The starting design is an antibody Fv modelled against a T9SS type A sorting domain-containing protein from a Marinimicrobia bacterium. Its VH sits on the target's loops, while its VL lies along a neighbouring strand.

Target sequence: MIQKWIILSAFVLTGLWGENDTLSITITIDDVPLAVDENSIPTEFKIHPAFPNPFNNKVMLKWDIPNETNLSVSIFDILGREVWSKNWGKIFLGTYVIQWNGKDKLYQDVSGGIYFVQTRMDEKVSQQKILLLK

Starting design: VH: QVQLQESGPGLVKPSQTLSLTCTVSAYPKKKKYNLNWIRQHPGKGLEWIGYINVVGSAYYNPSLKSRVTISRDTSKNQFSLKLSSVTAADTAVYYCARSEPDKNFFSWGQGTTLTVSS VL: DIQMTQSPSSLSASVGDRVTITCRASQNIDDNLAWYQQKPGKVPKPLIYSASNLESGVPSRFSGSGSGTDFTLTISSLQPEDVATYFCHQSFTLTDTFGAGTKLELK

Structures and outcomes here are all computed, and none has been confirmed by experiment. Numbering runs sequentially along each chain, not by an antibody scheme. Binder residues carry VH or VL, and unprefixed residues belong to the target.

At the start, VH surrounds Phe92, touches Leu93 and Ile41, and hydrogen-bonds to Glu68. VL follows the strand from Asn87 to Lys90 and forms salt bridges with Lys86 and Lys90.

After VH K32N with VL D30N/L94F, how well does the design bind? VH Lys32 in CDR-H1 has no steady contact, VL Asp30 in CDR-L1 hydrogen-bonds to the Asn87 backbone, and VL Leu94 in CDR-L3 rests on Lys90. Probably far less well than before. The candidate finds no reliable placement, so contacts cannot show which mutation is responsible.

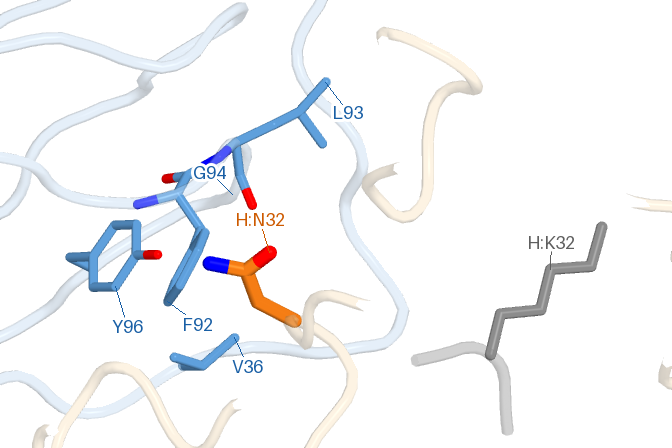
VH K32N laid onto the earlier pose near Phe92, Leu93 and Tyr96, with the old side chain gray, the new one orange and target residues blue. These views use one predicted model apiece and draw its polar contacts as dashes; only those that persist from model to model count as bonds in the text.

True or false: VH N34L/V54I leaves the design binding less well than the running best? VH Asn34 in CDR-H1 touches Phe92, and VH Val54 in CDR-H2 touches Leu93. False; predicted binding improves, and both mutations are carried forward. VH Leu34 meets Glu68 as well as Phe92, and VH Ile54 spans Ile41 and Leu93. The pose shifts, letting VL Leu94 pack against Asn70 and hydrogen-bond to it through the backbone. Fuller nonpolar cover of a hydrophobic patch plausibly explains the gain.

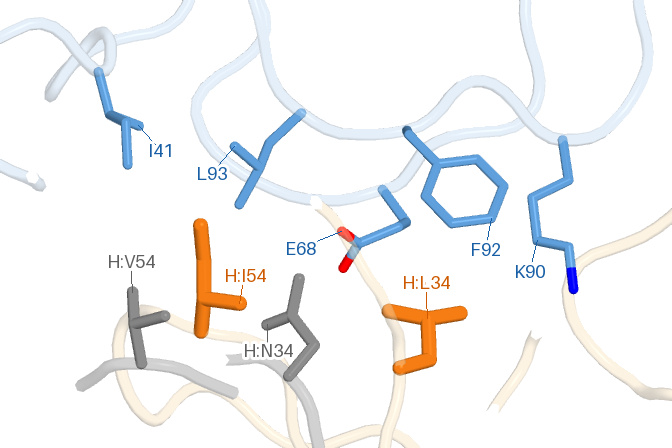
VH N34L/V54I beside Ile41, Glu68, Phe92 and Leu93.

Does VH Y51Q/N53V with VL F92W make the binder stick better? In CDR-H2, VH Tyr51 and VH Asn53 pack on and hydrogen-bond to Glu68, the latter also bonding to Asn67 and touching Leu93. VL Phe92 in CDR-L3 lies over Asn87, Trp88 and Gly89, pairing its backbone with that of Lys90. No, predicted binding is much worse, with no dependable pose. Valine cannot make side-chain hydrogen bonds and tryptophan needs more room, and either could matter.

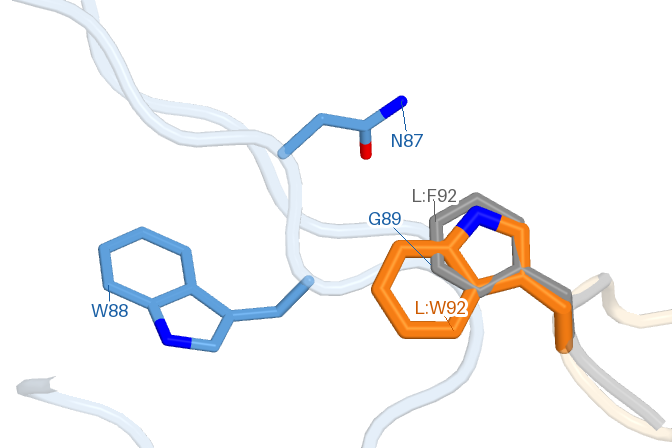
VL F92W laid onto the earlier pose beside Asn87, Trp88 and Gly89.

True or false: VL F92I/T93I strengthens binding? VL Phe92 covers the strand around Gly89, while VL Thr93 only grazes Asn70 and Lys90. False; binding is predicted to be far weaker, and the model cannot settle on a pose. A branched side chain may be a poor substitute for a flat ring where glycine leaves the strand exposed.

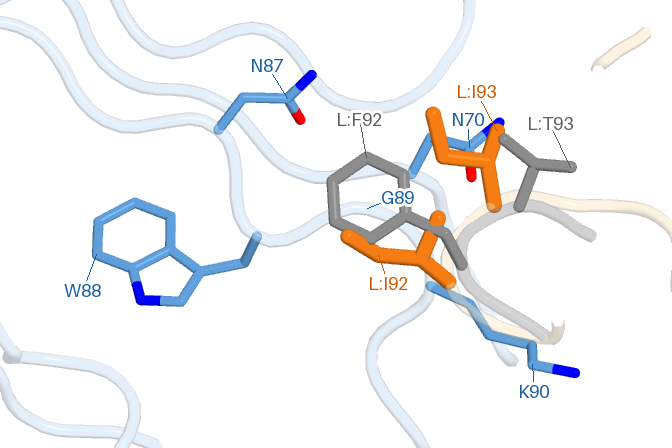
VL F92I/T93I laid onto the earlier pose, with Asn70 and Asn87 through Lys90.

Would VL T93S/L94W be worth keeping? VL Thr93 contributes little contact, whereas VL Leu94 packs against Glu68, Thr69, Asn70 and Lys90 and bonds to Asn70 through its backbone. No, predicted binding declines sharply. VL Trp94 keeps those neighbours and VL Ser93 brushes Lys90, but the pose moves. VH Asn53 and VH Ser57 lose hydrogen bonds to Asn67, and VH Lys32 leaves Leu93. The bulky ring may be levering VH out of place.

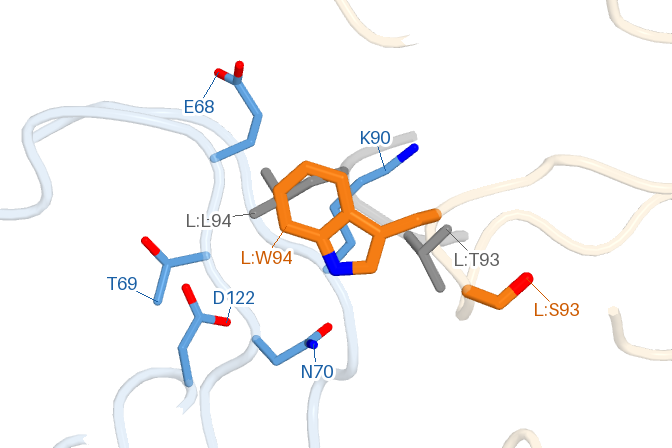
VL T93S/L94W among Glu68, Thr69, Asn70 and Lys90.

Is VH N53G with VL D30N/T93S a stronger binder, a weaker one, or no change? VH Asn53 bonds to Asn67 and Glu68, VL Asp30 now forms a salt bridge with Lys86, and VL Thr93 skims Asn70 and Lys90. Much weaker, by prediction, and without a credible pose. Glycine removes the amide serving the Asn67 loop, a possible cause that this combination does not isolate.

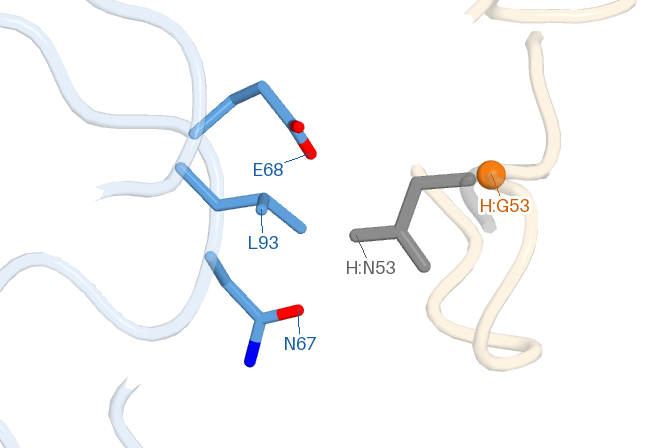
VH N53G laid onto the earlier pose near Asn67, Glu68 and Leu93.

How well does the design bind after VH Y33A/L34Y? VH Tyr33 lightly touches Phe92, and VH Leu34 packs against both Glu68 and Phe92. Probably far less well. VH Ala33 has no steady contact, and VH Tyr34 keeps only Phe92. In the shifted pose, VH Lys32 and VH Ile54 both lose Leu93. Tyrosine may be too large here, or the ring removed next door may have supported the loop.

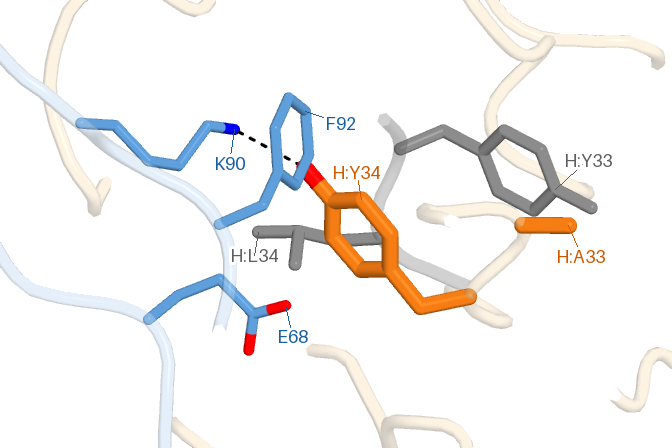
VH Y33A/L34Y near Glu68, Lys90 and Phe92.

True or false: with VH L34F/S57D, the design no longer binds as well as the running best? VH Leu34 lies against Glu68 and Phe92, and VH Ser57 in CDR-H2 hydrogen-bonds to Asn67. True; it is predicted to bind far less well, and no trustworthy pose emerges. Crowding by the ring is one possibility, and repulsion between the new aspartate and nearby Glu68 is another.

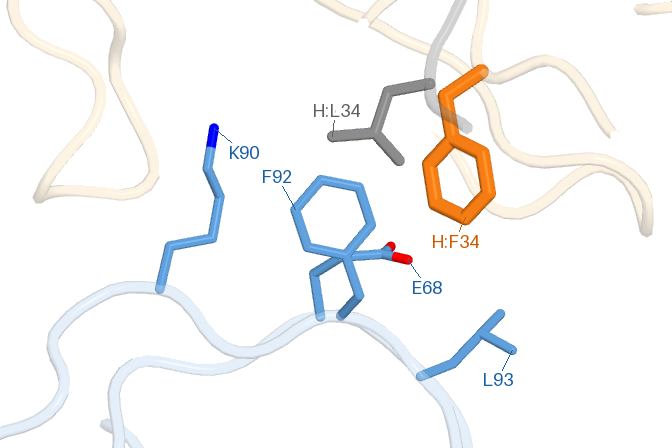
VH L34F laid onto the earlier pose among Glu68, Lys90, Phe92 and Leu93.

Does VH S57G with VL T93S/D96S help the binder hold on? VH Ser57 bonds to Asn67, VL Thr93 grazes Asn70 and Lys90, and VL Asp96 in CDR-L3 forms a salt bridge with Lys90. No, predicted binding falls steeply and the placement becomes unreliable. Taking away the charged partner of Lys90 is a plausible cause, although VL T93S has also appeared in other poor candidates.

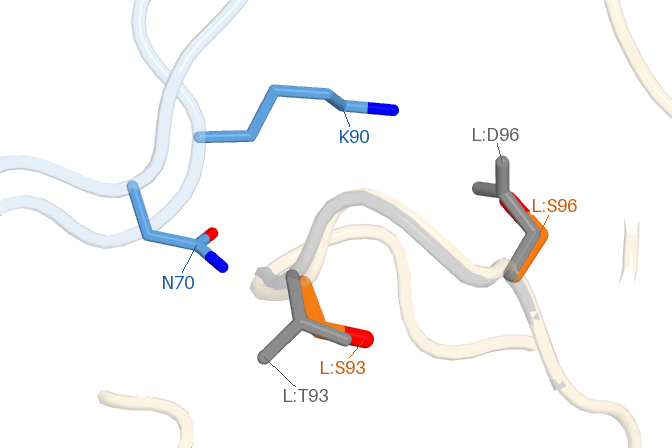
VL T93S/D96S laid onto the earlier pose beside Asn70 and Lys90.

True or false: VH K32N/S99E with VL D30N strengthens binding? VH Lys32 now packs on Phe92 and Leu93 and hydrogen-bonds to Tyr96 and the Leu93 backbone. VH Ser99 in CDR-H3 brushes Phe92, and VL Asp30 pairs with Lys86. True, predicted binding improves, and all three join the running best.

VH Asn32 keeps the backbone bond and packs on Leu23 and Phe92. VH Glu99 leans on Phe92 and forms a salt bridge with Lys90, while VL Asn30 bonds to the Asn87 backbone. VH Val55 regains Leu93, though VL Leu94 loses Asn70. These gains may outweigh the losses, but no single mutation can take the credit. Both asparagines were in the first candidate, which casts suspicion on VL L94F there, albeit in a different background.

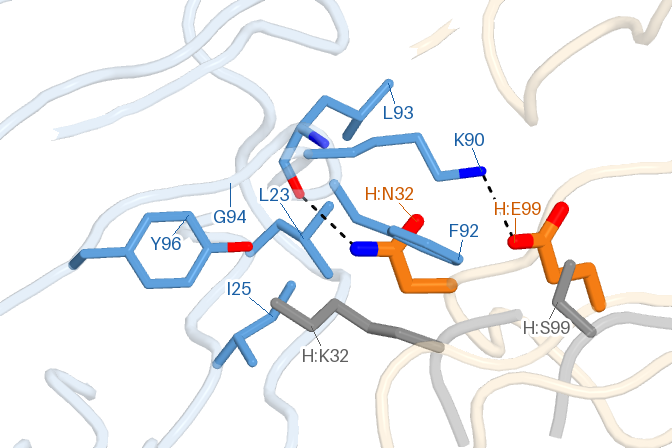
VH K32N/S99E with Leu23, Lys90, Phe92, Leu93 and Tyr96.

If VH V55I with VL F92Y were adopted, would it be worth keeping? VH Val55 in CDR-H2 touches Ile41 and Leu93, and VL Phe92 covers Trp88 and Gly89. No, predicted binding declines. The pose shifts, and VH Ile55 keeps the same partners. VL Tyr92 retains Gly89 and the backbone bond with Lys90, but trades packing on Trp88 for a hydrogen bond to Asn87. That may be a poor exchange.

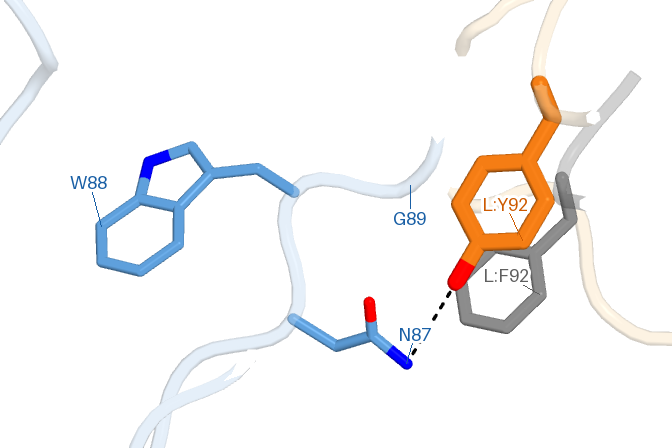
VL F92Y beside Asn87, Trp88 and Gly89.

Where does VH L34R/P101Y belong: stronger, weaker or unchanged? VH Leu34 contacts Glu68 and Phe92, and VH Pro101 in CDR-H3 rests on Phe92. It is predicted to be far weaker. VH Arg34 gains a salt bridge with Glu68 but sits close to the like-charged Lys90. VH Tyr101 reaches the target's Pro33, Leu34 and Ala35. As the pose moves, VH Glu99 loses Lys90, VH Asn53 loses Leu93 and VH Val55 loses Ile41. The new contacts apparently fail to offset the repulsion and disturbed packing.

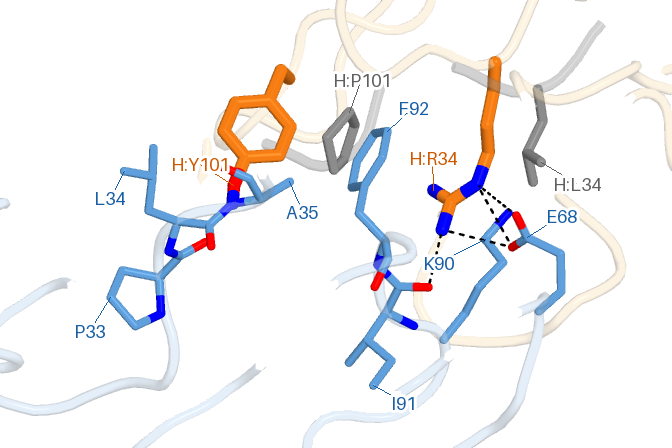
VH L34R/P101Y with the target's Pro33, Leu34, Ala35, Glu68, Lys90 and Phe92.

After VH L34P/P101G, how does binding fare? Both original residues press against Phe92, and VH Leu34 also reaches Glu68. Probably much worse. VH Pro34 keeps only Phe92, and VH Gly101 has no lasting contact. In the altered pose VH Tyr33 meets Phe92, but VH Asn32 leaves it, VH Val55 leaves Leu93, and the VH Glu99 salt bridge breaks. Smaller residues and changed backbone flexibility probably loosen the enclosure around Phe92.

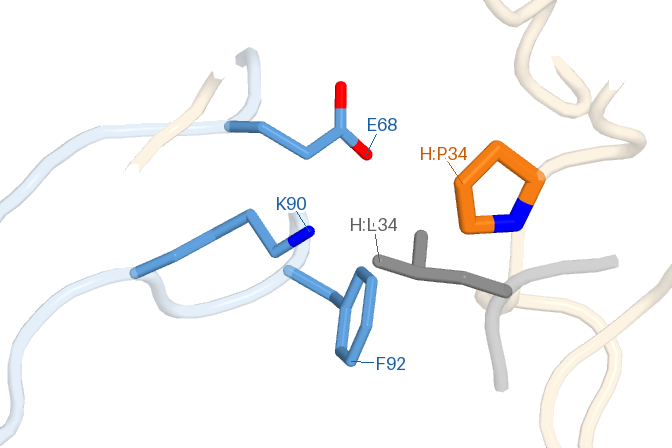
VH L34P near Glu68, Lys90 and Phe92.

True or false: VH L34Y/I54F with VL N32V binds less well than the running best? VH Leu34 touches Glu68 and Phe92, VH Ile54 touches Ile41 and Leu93, and VL Asn32 in CDR-L1 has no regular partner. True, predicted binding is far poorer. VH Tyr34 adds hydrogen bonds to Glu68 and the Leu93 backbone, VH Phe54 keeps both partners, and VL Val32 stays clear. However, the pose shifts, VH Asn32 loses Phe92 and its backbone bond, and VH Asn53 loses Leu93. The larger rings seem to displace their neighbours.

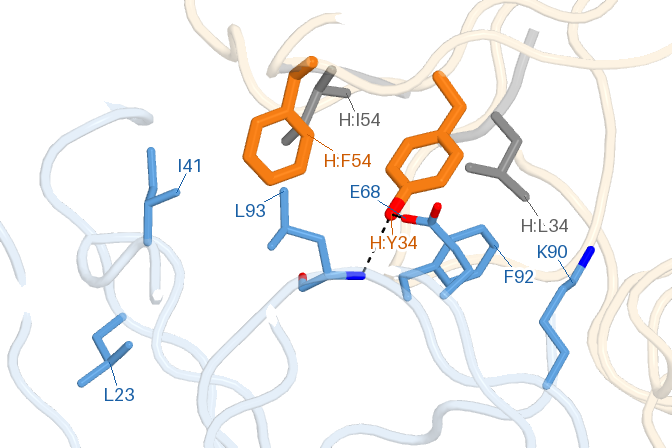
VH L34Y/I54F among Ile41, Glu68, Phe92 and Leu93.

Does VH Y33L/E99I with VL F92V give a better grip? VH Tyr33 grazes Phe92, VH Glu99 touches it and pairs with Lys90, and VL Phe92 covers Trp88 and Gly89. No, predicted binding is much worse, with no convincing pose. Losing the VL ring would fit the earlier isoleucine result, though the VH mutations may contribute.

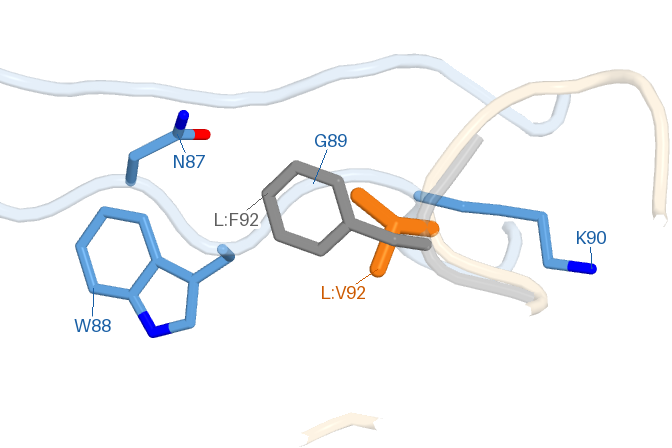
VL F92V laid onto the earlier pose beside Asn87 through Lys90.

True or false: VH S57L/E99I strengthens binding? VH Ser57 now only brushes Asn67, while VH Glu99 contacts Phe92 and pairs with Lys90. False; predicted binding is essentially unchanged, so the running best stands. VH Leu57 packs on Asn67, while VH Ile99 gives up the salt bridge and hardly reaches Phe92. Either the effects cancel or that salt bridge matters little.

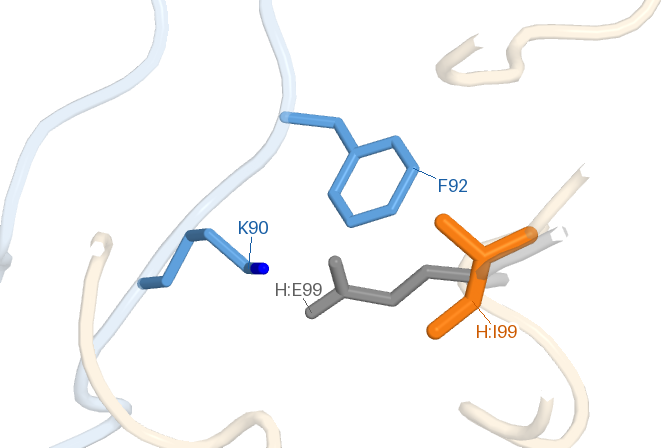
VH E99I beside Lys90 and Phe92.

The best design overall carries VH K32N/N34L/V54I/S99E and VL D30N. It is predicted to bind far better than the start, with moderate confidence in the modelled interface.

Final design: VH: QVQLQESGPGLVKPSQTLSLTCTVSAYPKKKNYLLNWIRQHPGKGLEWIGYINIVGSAYYNPSLKSRVTISRDTSKNQFSLKLSSVTAADTAVYYCAREEPDKNFFSWGQGTTLTVSS VL: DIQMTQSPSSLSASVGDRVTITCRASQNINDNLAWYQQKPGKVPKPLIYSASNLESGVPSRFSGSGSGTDFTLTISSLQPEDVATYFCHQSFTLTDTFGAGTKLELK

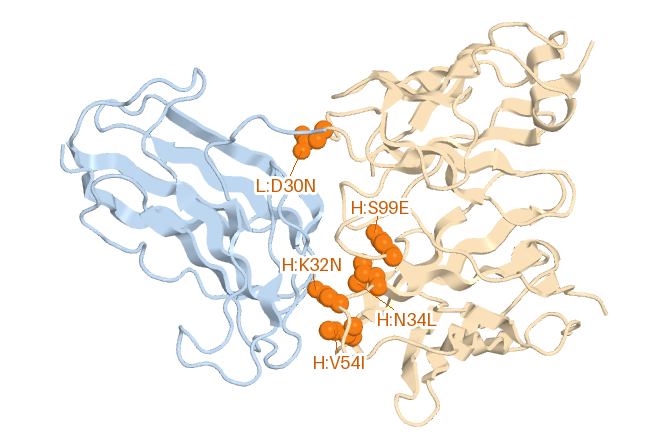
The whole final complex, with the target pale blue, the binder pale orange and side chains that differ from the start as orange spheres.

The predictions favor a close, compact fit around the target's Phe92, Leu93 and Ile41, supplied by VH Asn32, VH Leu34, VH Ile54, VH Val55 and VH Pro101. They favor VH Asn53 for hydrogen bonds to Asn67 and Glu68, with VH Tyr51 packed alongside. On the strand, the preferred arrangement has VL Phe92 over Trp88 and Gly89 with its backbone bonded to Lys90, VL Asn30 at Asn87, and VL Leu94 against Glu68 and Lys90. VL Asp96 gives Lys90 an acidic partner, while a second from VH Glu99 appears optional.

The predictions discourage aromatics, arginine or proline at VH 34, large rings at VL 94, and replacing VH Asn53 or VL Phe92. Because every candidate combines mutations, these preferences remain inferences, but added contacts repeatedly fail to help when they come with disturbed packing around Phe92 and Leu93.